# Editing a nanobody against a TIGR03067 domain protein

The surface this nanobody covered was a patch of strands and loops where leucine, valine and isoleucine side chains lay among prolines and acidic residues. It belonged to a TIGR03067 domain-containing protein from Rhodopirellula maiorica, and the sequence used may be just one domain of that protein.

Target sequence: MSDVATGTEAVPTAAILGSWKATDTEDGTVWLFTENGKVKATPEPGLTGTFTHPQNDVLVIAWDDPEAGTITFDVRITENEMERRVISIDLGDGPLPADGPVTIMNRTGE

Starting nanobody (VHH, 113 residues): DVQLVESGGGLVQPGGSLRLSCAASESIESIEFMAWYRQGPGEQRELVAVITNSGRTHYADSVKGRFTISRDNAKNMVYLLMSNLRPEDTAVYYCNRIPPGPWGQGTQVTVSS

The predicted pose of the binder on its target:
């Protein structure tokens, strides 16, 4: 009985679901996280991908375009604000560590 | 809005060199990943090179050893030095952050014998 590996280990929390607008990249980028584990970024051109958000405040986004890579964030989520910091990016050769700043997204649809 | 303007492209013979520049309208000091992408005729845009704020780099296998990405945070510039150019390097080249923000117009590089 091991069909649970896909459903129990990476269940997204409700706190991340919905739409979030970046505040420090200026361009009005919106990220939409849905219950089926999909994420969509809607600048032109938009990106689609999958995400996991385990309970240890780590967000992993695997963009469908392999040239955008798999990005791991440290996140802190409140009701209407998400703090995120890039921990690493994997472009196919293993993780490239990052030490970038904390950035902020605000939930949209006030 | 942060705008990125690419320049430095042109027509070059195989084996030649070009240096591309990317000028940002605002400070890039807080941007962890700056990158160059390219899109050849009829192809999808592909990642070419990445540089972190601390200067770590990553290159696509097709350009490794021939291209060098660098950044100058004081000037808000990112560069791509391309050496030993091949016809396969013909593309429009774009810079961006990762994950990408809005794309600029790019700069055309044409390598023609």
């Amino acid at each position: 009985m091991s069909d649970v590996a896909t459903g129990t280990e990476a269940v997204p929390t409700a706190a991340i679901l919905g739409s979030w607008k970046a505040t420090d990249t200026e361009d009005g980028t919106v990220w939409l996280f849905t219950e089926n584990g999909k994420v969509k970024a809607t600048p032109e051109p938009g990106l689609t991908g999958t995400f996991t958000h385990p309970q240890n405040d780590v967000l992993v986004i695997a963009w469908d375009d392999p040239e955008a890579g798999t990005i791991t964030f440290d996140v802190r989520i409140t009701e209407n604000e998400m703090e995120r910091r890039v921990i690493s990016i994997d472009l196919g050769d293993g993780p490239l560590p990052a030490d970038g700043p904390v950035t902020i997204m605000n939930r949209t649809g006030e | 809005d942060v705008q990125l303007v690419e320049s430095g492209g042109g027509l070059v013979q195989p084996g030649g060199s070009l240096r591309l520049s990317c000028a940002a309208s605002e400070s890039i000091e807080s941007i962890e990943f700056m990158a160059w992408y390219r899109q050849g005729p009829g192809e999808q845009r592909e990642l070419v090179a990445v540089i972190t704020n601390s200067g770590r780099t990553h290159y696509a296998d097709s350009v490794k050893g021939r291209f060098t990405i660098s950044r100058d945070n004081a000037k808000n510039m990112v560069y791509l030095l391309m050496s030993n150019l091949r016809p396969e390097d013909t593309a429009v080249y774009y810079c961006n952050r990762i994950p990408p923000g809005p794309w600029g117009q790019g700069t055309q590089v044409t390598v023609s014998s």

Every structure and binding outcome here was computed, not measured. A script chose the edits and applied them to the running best, initially the starting design, which had no reliable pose on the target. Positions are numbered sequentially along each chain, without an antibody numbering scheme.

## Round 1: Positions 99 and 102

The binder's CDR3 received P to D at position 99 and P to T at position 102. Neither proline had contacts that could be trusted. In the presence of these edits, predicted binding appeared diminished. The variant also lacked a reliable pose, leaving the decline unexplained, and it was dropped.

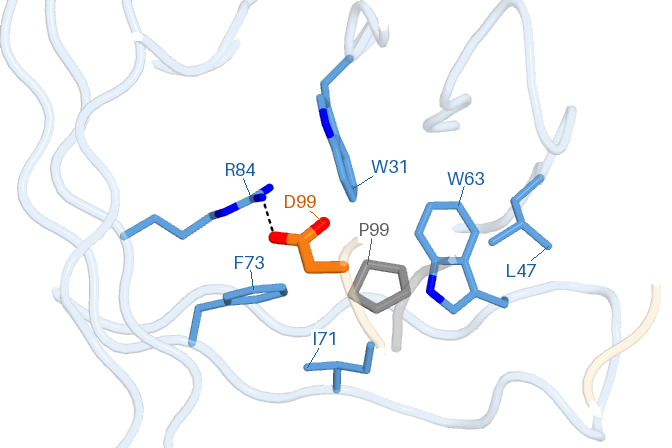
P to D at position 99, with the old side chain gray, the new one orange and target residues, including W31, L47 and W63, blue. In every panel, a dashed line is a polar contact in that particular model; the discussion ignores those that don't recur across predictions.

## Round 2: Position 52

T to S at position 52 removed a methyl group from a CDR2 residue with no established partners. For this variant, the predicted affinity declined. Its placement was too uncertain to suggest why, and the starting design stayed.

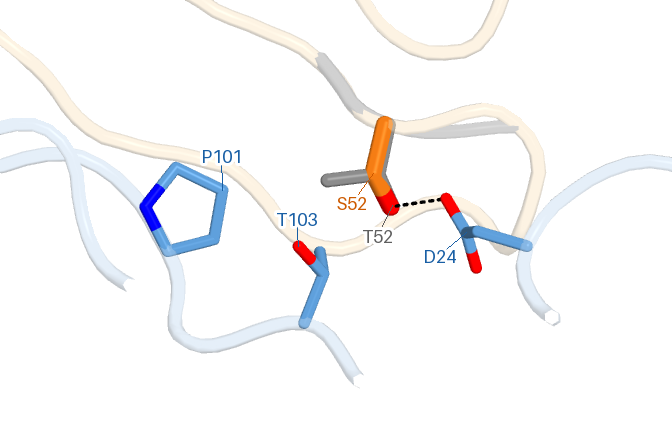
T to S at position 52, with the old binder laid onto the new pose, near target D24, P101 and T103.

## Round 3: Positions 32, 33 and 52

E to W at position 32 and F to D at position 33, both in CDR1, came with T to I at position 52. None of the old residues had known contacts. With these edits, the binder was predicted to grip the target worse. Again there was no dependable pose to interpret, and the edits were discarded.

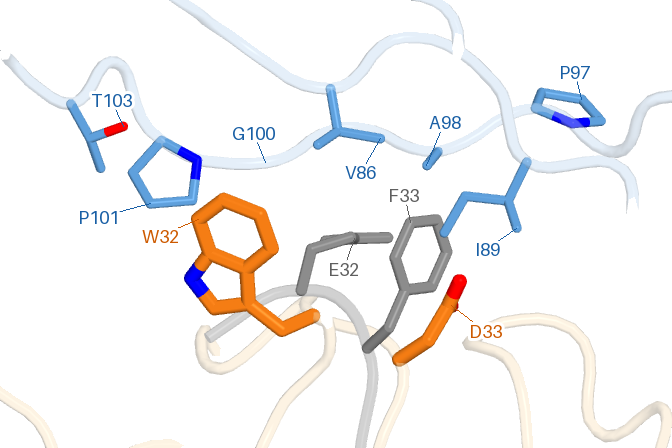
E to W at position 32 and F to D at position 33, with target V86, I89 and A98.

## Round 4: Position 56

R to N at position 56 replaced a long, positive CDR2 side chain, whose contacts were unknown, with a short, neutral one. This edit improved predicted affinity and gave a new running best.

A credible pose emerged, with binder N56 resting against target L96 and hydrogen bonding to the backbone of target P97. Although the target was acidic overall, this spot was largely nonpolar, and a smaller, uncharged residue probably fitted it better.

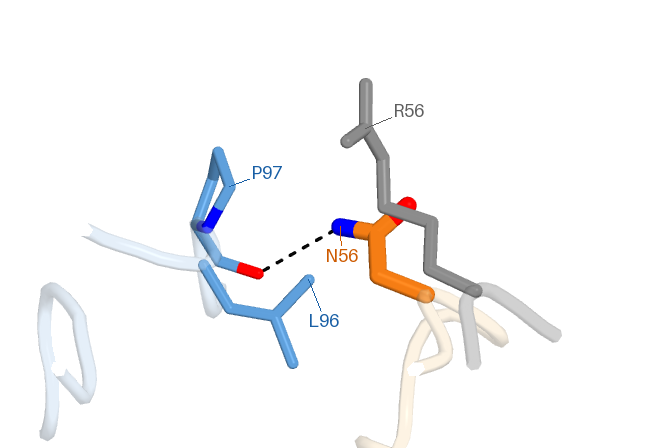
R to N at position 56, with target L96 and P97.

## Round 5: Position 32

Next came E to I at position 32. The glutamate had leaned on target V86 and A98 and hydrogen bonded to the backbone of target G100. On evaluation, the edit neither helped nor hurt predicted binding.

Isoleucine touched target V86 and G100 but could not make the hydrogen bond. Nonpolar packing may have offset that loss. The running best kept its glutamate.

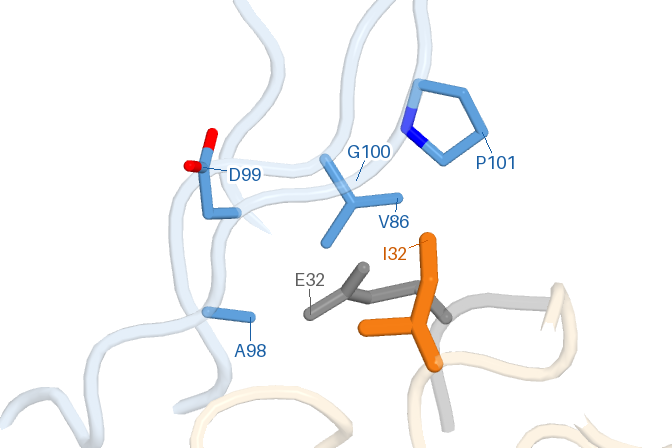
E to I at position 32, with target V86, A98 and G100.

## Round 6: Positions 26 and 33

E to D at position 26 was paired with F to V at position 33. Binder E26 had sat against the target's own E26, like charge beside like charge, while binder F33 had contacted target I71, V86, I89 and A98. With both edits present, modelled binding appeared diminished.

The pose became unreliable and the pair was dropped. Aspartate kept the negative charge and valine probably covered less of the hydrophobic patch, but their effects could not be separated.

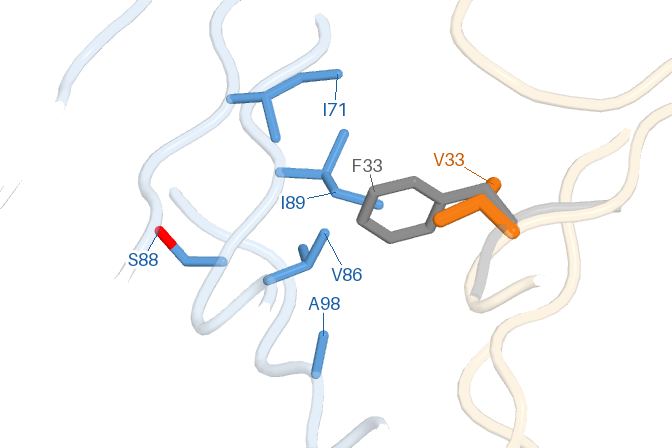
F to V at position 33, with target I71, V86, I89 and A98.

## Round 7: Position 100

P to E at position 100 changed a CDR3 proline that had rested on target L47. For this variant, the computed affinity declined sharply.

No trustworthy pose remained, and proline stayed. A carboxylate was probably a poor partner for leucine, especially on an already acidic surface.

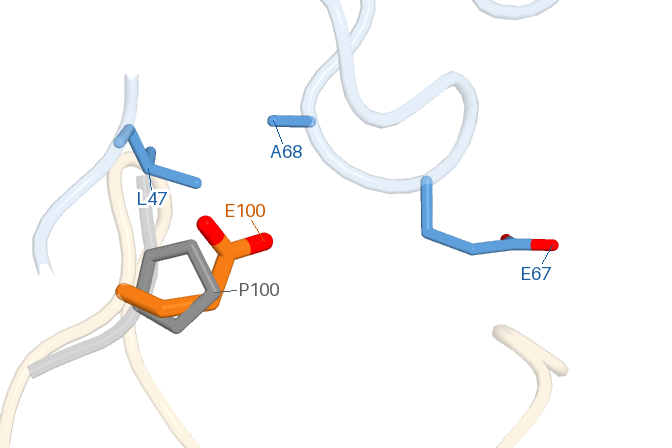
P to E at position 100, with the variant laid onto the earlier design's pose, near target L47, E67 and A68.

## Round 8: Position 58

H to F at position 58 exchanged one ring for another in CDR2. The histidine had lain against target L91 and D93. With phenylalanine, the binder was expected to grip the target worse.

The variant could not be placed reliably and was set aside. Histidine can both pack against a leucine and hydrogen bond to an aspartate, so phenylalanine may have satisfied only half of this site.

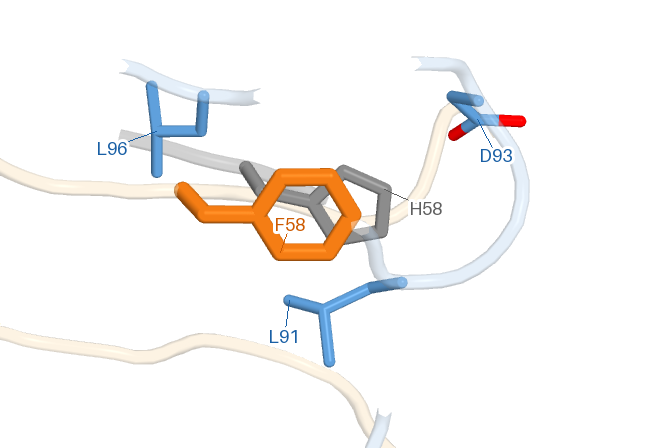
H to F at position 58, with target L91, D93 and L96.

## Round 9: Positions 52 and 99

T to M at position 52 accompanied P to W at position 99. The threonine had touched target L96, and the proline had nestled against target L47, W63 and I71. Together, the edits weakened predicted affinity.

The pose was again uncertain, and neither edit was kept. Crowding by either larger side chain was plausible, as was a change in CDR3 shape without the proline.

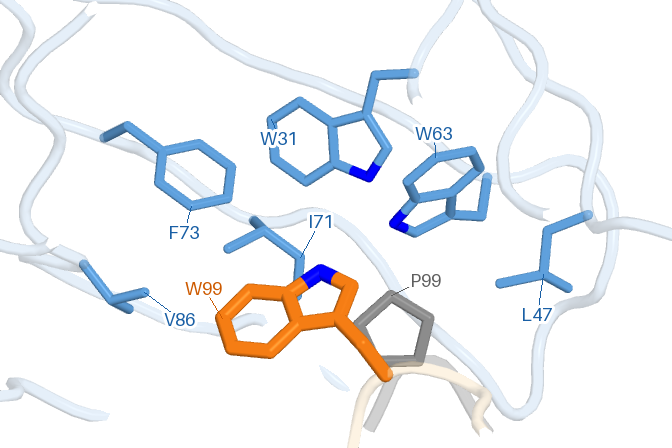
P to W at position 99, with target W31, L47, W63 and I71.

## Round 10: Position 54

S to Y at position 54 enlarged a CDR2 residue that had only grazed target D99. Evaluation showed that the edit hurt predicted binding badly.

With no convincing pose, it was discarded. The serine's light contact did not necessarily mean spare room, and a bulky ring may not have fitted beside this target loop.

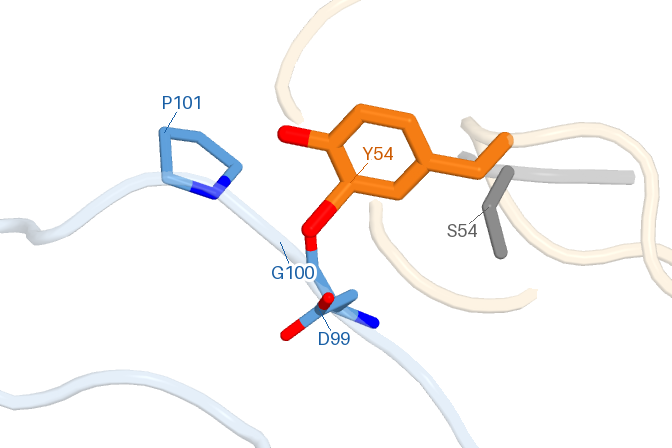
S to Y at position 54, with target D99, G100 and P101.

## Round 11: Positions 54, 98 and 100

This round combined S to N at position 54, I to F at position 98 and P to Y at position 100. The serine had brushed target D99, the isoleucine had contacted target A68 and I89, and the proline had met target L47. In their presence, predicted binding appeared enhanced, and the variant became the running best.

Binder N54 lay against target A98 and D99. Binder F98 kept the isoleucine's partners and added target E67 and L91, while binder Y100 reached target A41 as well as L47. Elsewhere, binder T52 shifted from target L96 to A98, and binder E32 lost its contact with target A98 and its hydrogen bond to target G100. Broader aromatic packing may have outweighed those losses, though no edit could be credited alone.

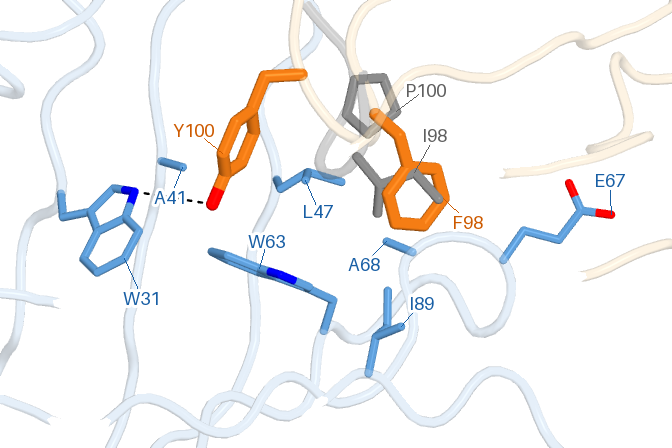
I to F at position 98 and P to Y at position 100, with target A41, L47, E67, A68 and I89.

## Round 12: Position 102

P to V at position 102 altered a CDR3 residue that had just skimmed target P45. For this variant, the predicted affinity held steady.

Valine made no consistent contact with the target, suggesting that this position contributed little directly. The running best was unchanged.

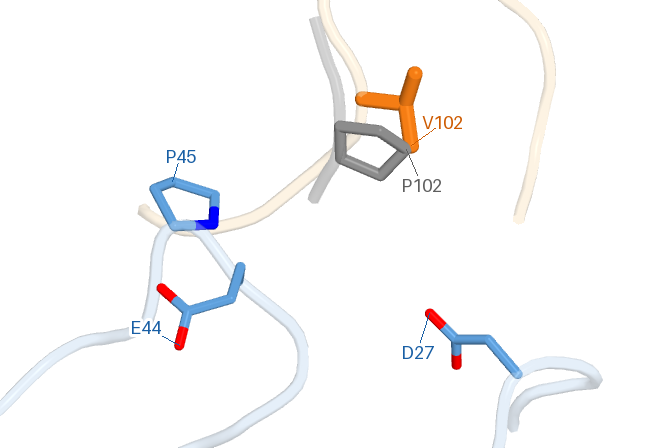
P to V at position 102, with target D27, E44 and P45.

## Round 13: Positions 54, 99 and 100

The edits were N to R at position 54, P to L at position 99 and Y to D at position 100. The asparagine had contacted target A98 and D99, the proline target L47 and A68, and the tyrosine target A41 and L47. With these edits, the binder was predicted to grip the target far worse.

It had no dependable pose and was dropped. Bulk at position 54 and acid at position 100 echoed rounds 10 and 7, although any of the edits could have contributed.

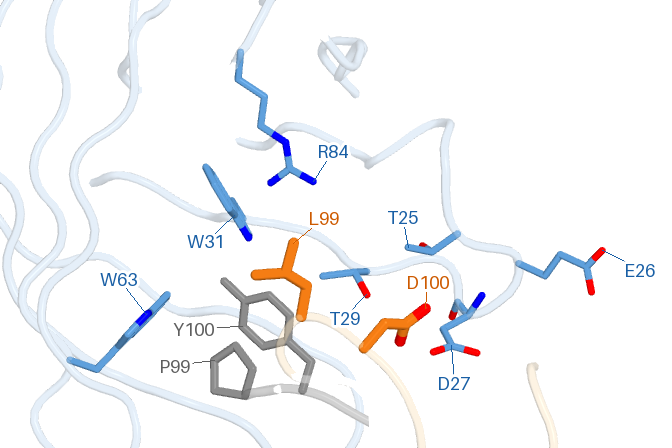
Y to D at position 100 and P to L at position 99, with the variant laid onto the earlier design's pose, near target T25, E26, D27 and W31.

## Round 14: Positions 33, 97 and 101

F to R at position 33 came with two CDR3 edits, R to I at position 97 and G to N at position 101. The phenylalanine had covered target V86, I89 and A98. The arginine had only grazed target T25, and the glycine target P45. This combination greatly weakened predicted affinity.

No reliable pose survived, and the edits were discarded. Placing a charge on the hydrophobic patch was one likely cost, but the CDR3 edits might also have reshaped that loop.

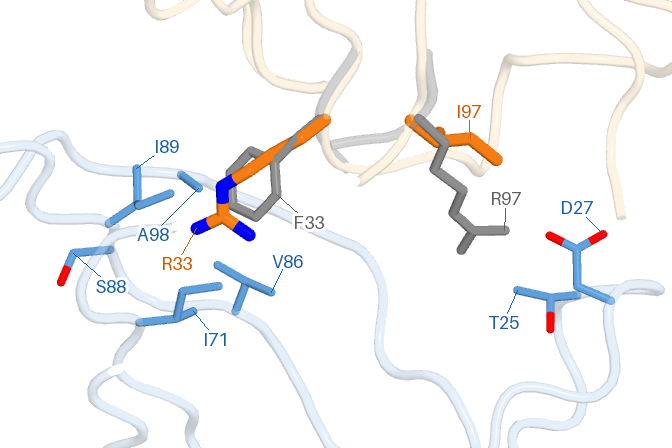
F to R at position 33 and R to I at position 97, with the variant laid onto the earlier design's pose, near target T25, D27, V86 and I89.

## Round 15: Positions 52 and 56

T to S at position 52 was joined by N to G at position 56. The threonine had touched target A98, while the asparagine had rested on target L96 and hydrogen bonded to the backbone of target P97. On evaluation, the pair helped predicted binding and was carried forward.

Binder S52 took over both of the asparagine's roles, with G56 only brushing target L96. Binder E32 regained target A98, F33 reached target L96 and N53 met target D99, though binder P99 left target L47. Smaller residues may have let CDR2 settle closer. The same serine edit had lowered predicted binding in round 2, so its effect apparently depended on the surrounding sequence.

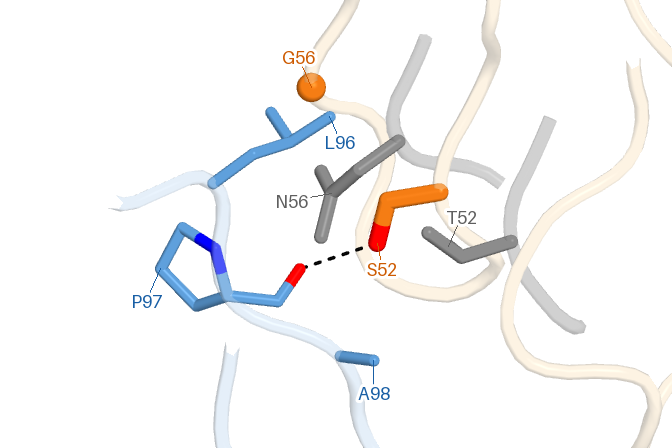
T to S at position 52 and N to G at position 56, with target L96, P97 and A98.

## Round 16: Positions 33 and 98

F to W at position 33 was paired with F to L at position 98. Binder F33 had covered target V86, I89, L96 and A98, and binder F98 target E67, A68, I89 and L91. In the presence of these edits, modelled binding appeared greatly diminished.

The pose became uncertain and both phenylalanines stayed. Since the replacements were also hydrophobic, shape probably mattered: tryptophan may have been too large, leucine too small, or both.

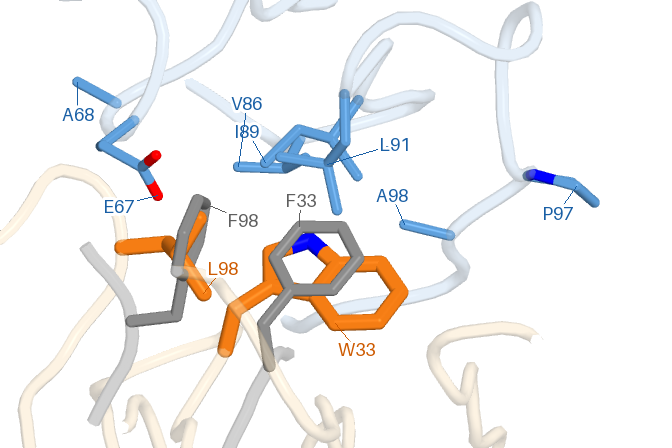
F to W at position 33 and F to L at position 98, with target A68, V86, I89 and L91.

## Round 17: Positions 30 and 33

CDR1 received S to I at position 30 and F to A at position 33. The serine had lightly touched target G100 and P101, and the phenylalanine had spanned target V86, I89, L96 and A98. For this variant, the predicted affinity declined, and it was not kept.

Binder I30 only grazed target P101, and A33 target I89. Binder E32, S52 and N53 lost packing against target A98, L96 and D99, respectively. A new salt bridge from binder K64 to target D93 did not make up the difference. Losing the ring was the likelier cause, though it was not tested alone.

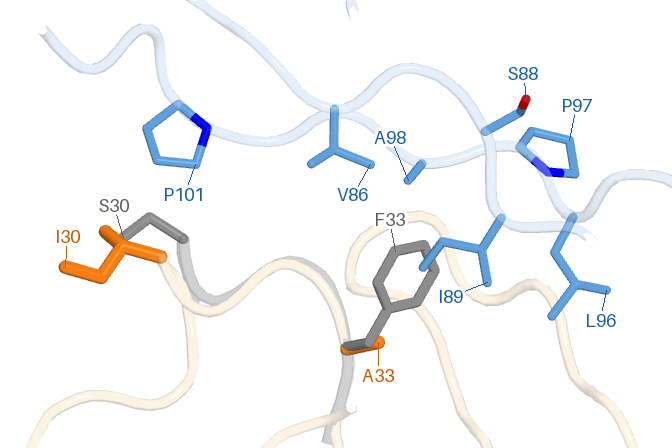
F to A at position 33 and S to I at position 30, with target V86, I89, L96 and P101.

## What this target wants from a binder

The best design overall came from round 15 and differed from the start by S52, N54, G56, F98 and Y100. Its predicted binding was far better than the starting design's, although its modelled interface was only moderately confident.

Final nanobody: DVQLVESGGGLVQPGGSLRLSCAASESIESIEFMAWYRQGPGEQRELVAVISNNGGTHYADSVKGRFTISRDNAKNMVYLLMSNLRPEDTAVYYCNRFPYGPWGQGTQVTVSS

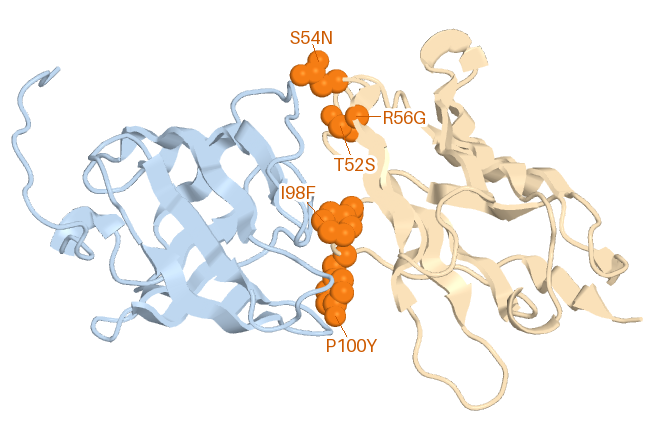
The final complex, with the target pale blue, the binder pale orange and side chains that differ from the start as orange spheres.

The predictions favored aromatic rings on the target's hydrophobic surface. Binder F33 covered target V86, I89, L96 and A98, while binder F98 met target E67, A68, I89 and L91. Binder P99 rested on target A68, and binder Y100 on target P45 and L47. Binder V50 and framework L47 added packing on target L91, with the latter also making a backbone hydrogen bond to target E67.

Along the target loop from L96 to D99, the predictions favored small, neutral CDR2 residues. Binder S52 and N53 hydrogen bonded to the backbones of target P97 and D99, respectively, binder N54 touched target A98, and G56 added no bulk. Binder H58 suited a mixed site, packing against target L91 and hydrogen bonding to target D93. Binder positions 32 and 102 each tolerated a branched nonpolar replacement.

The predictions argued against acidic residues at binder position 100, bulky ones at 54 and phenylalanine at 58. They also favored keeping binder F33 and P99, with the caveat that these were only ever replaced alongside other edits.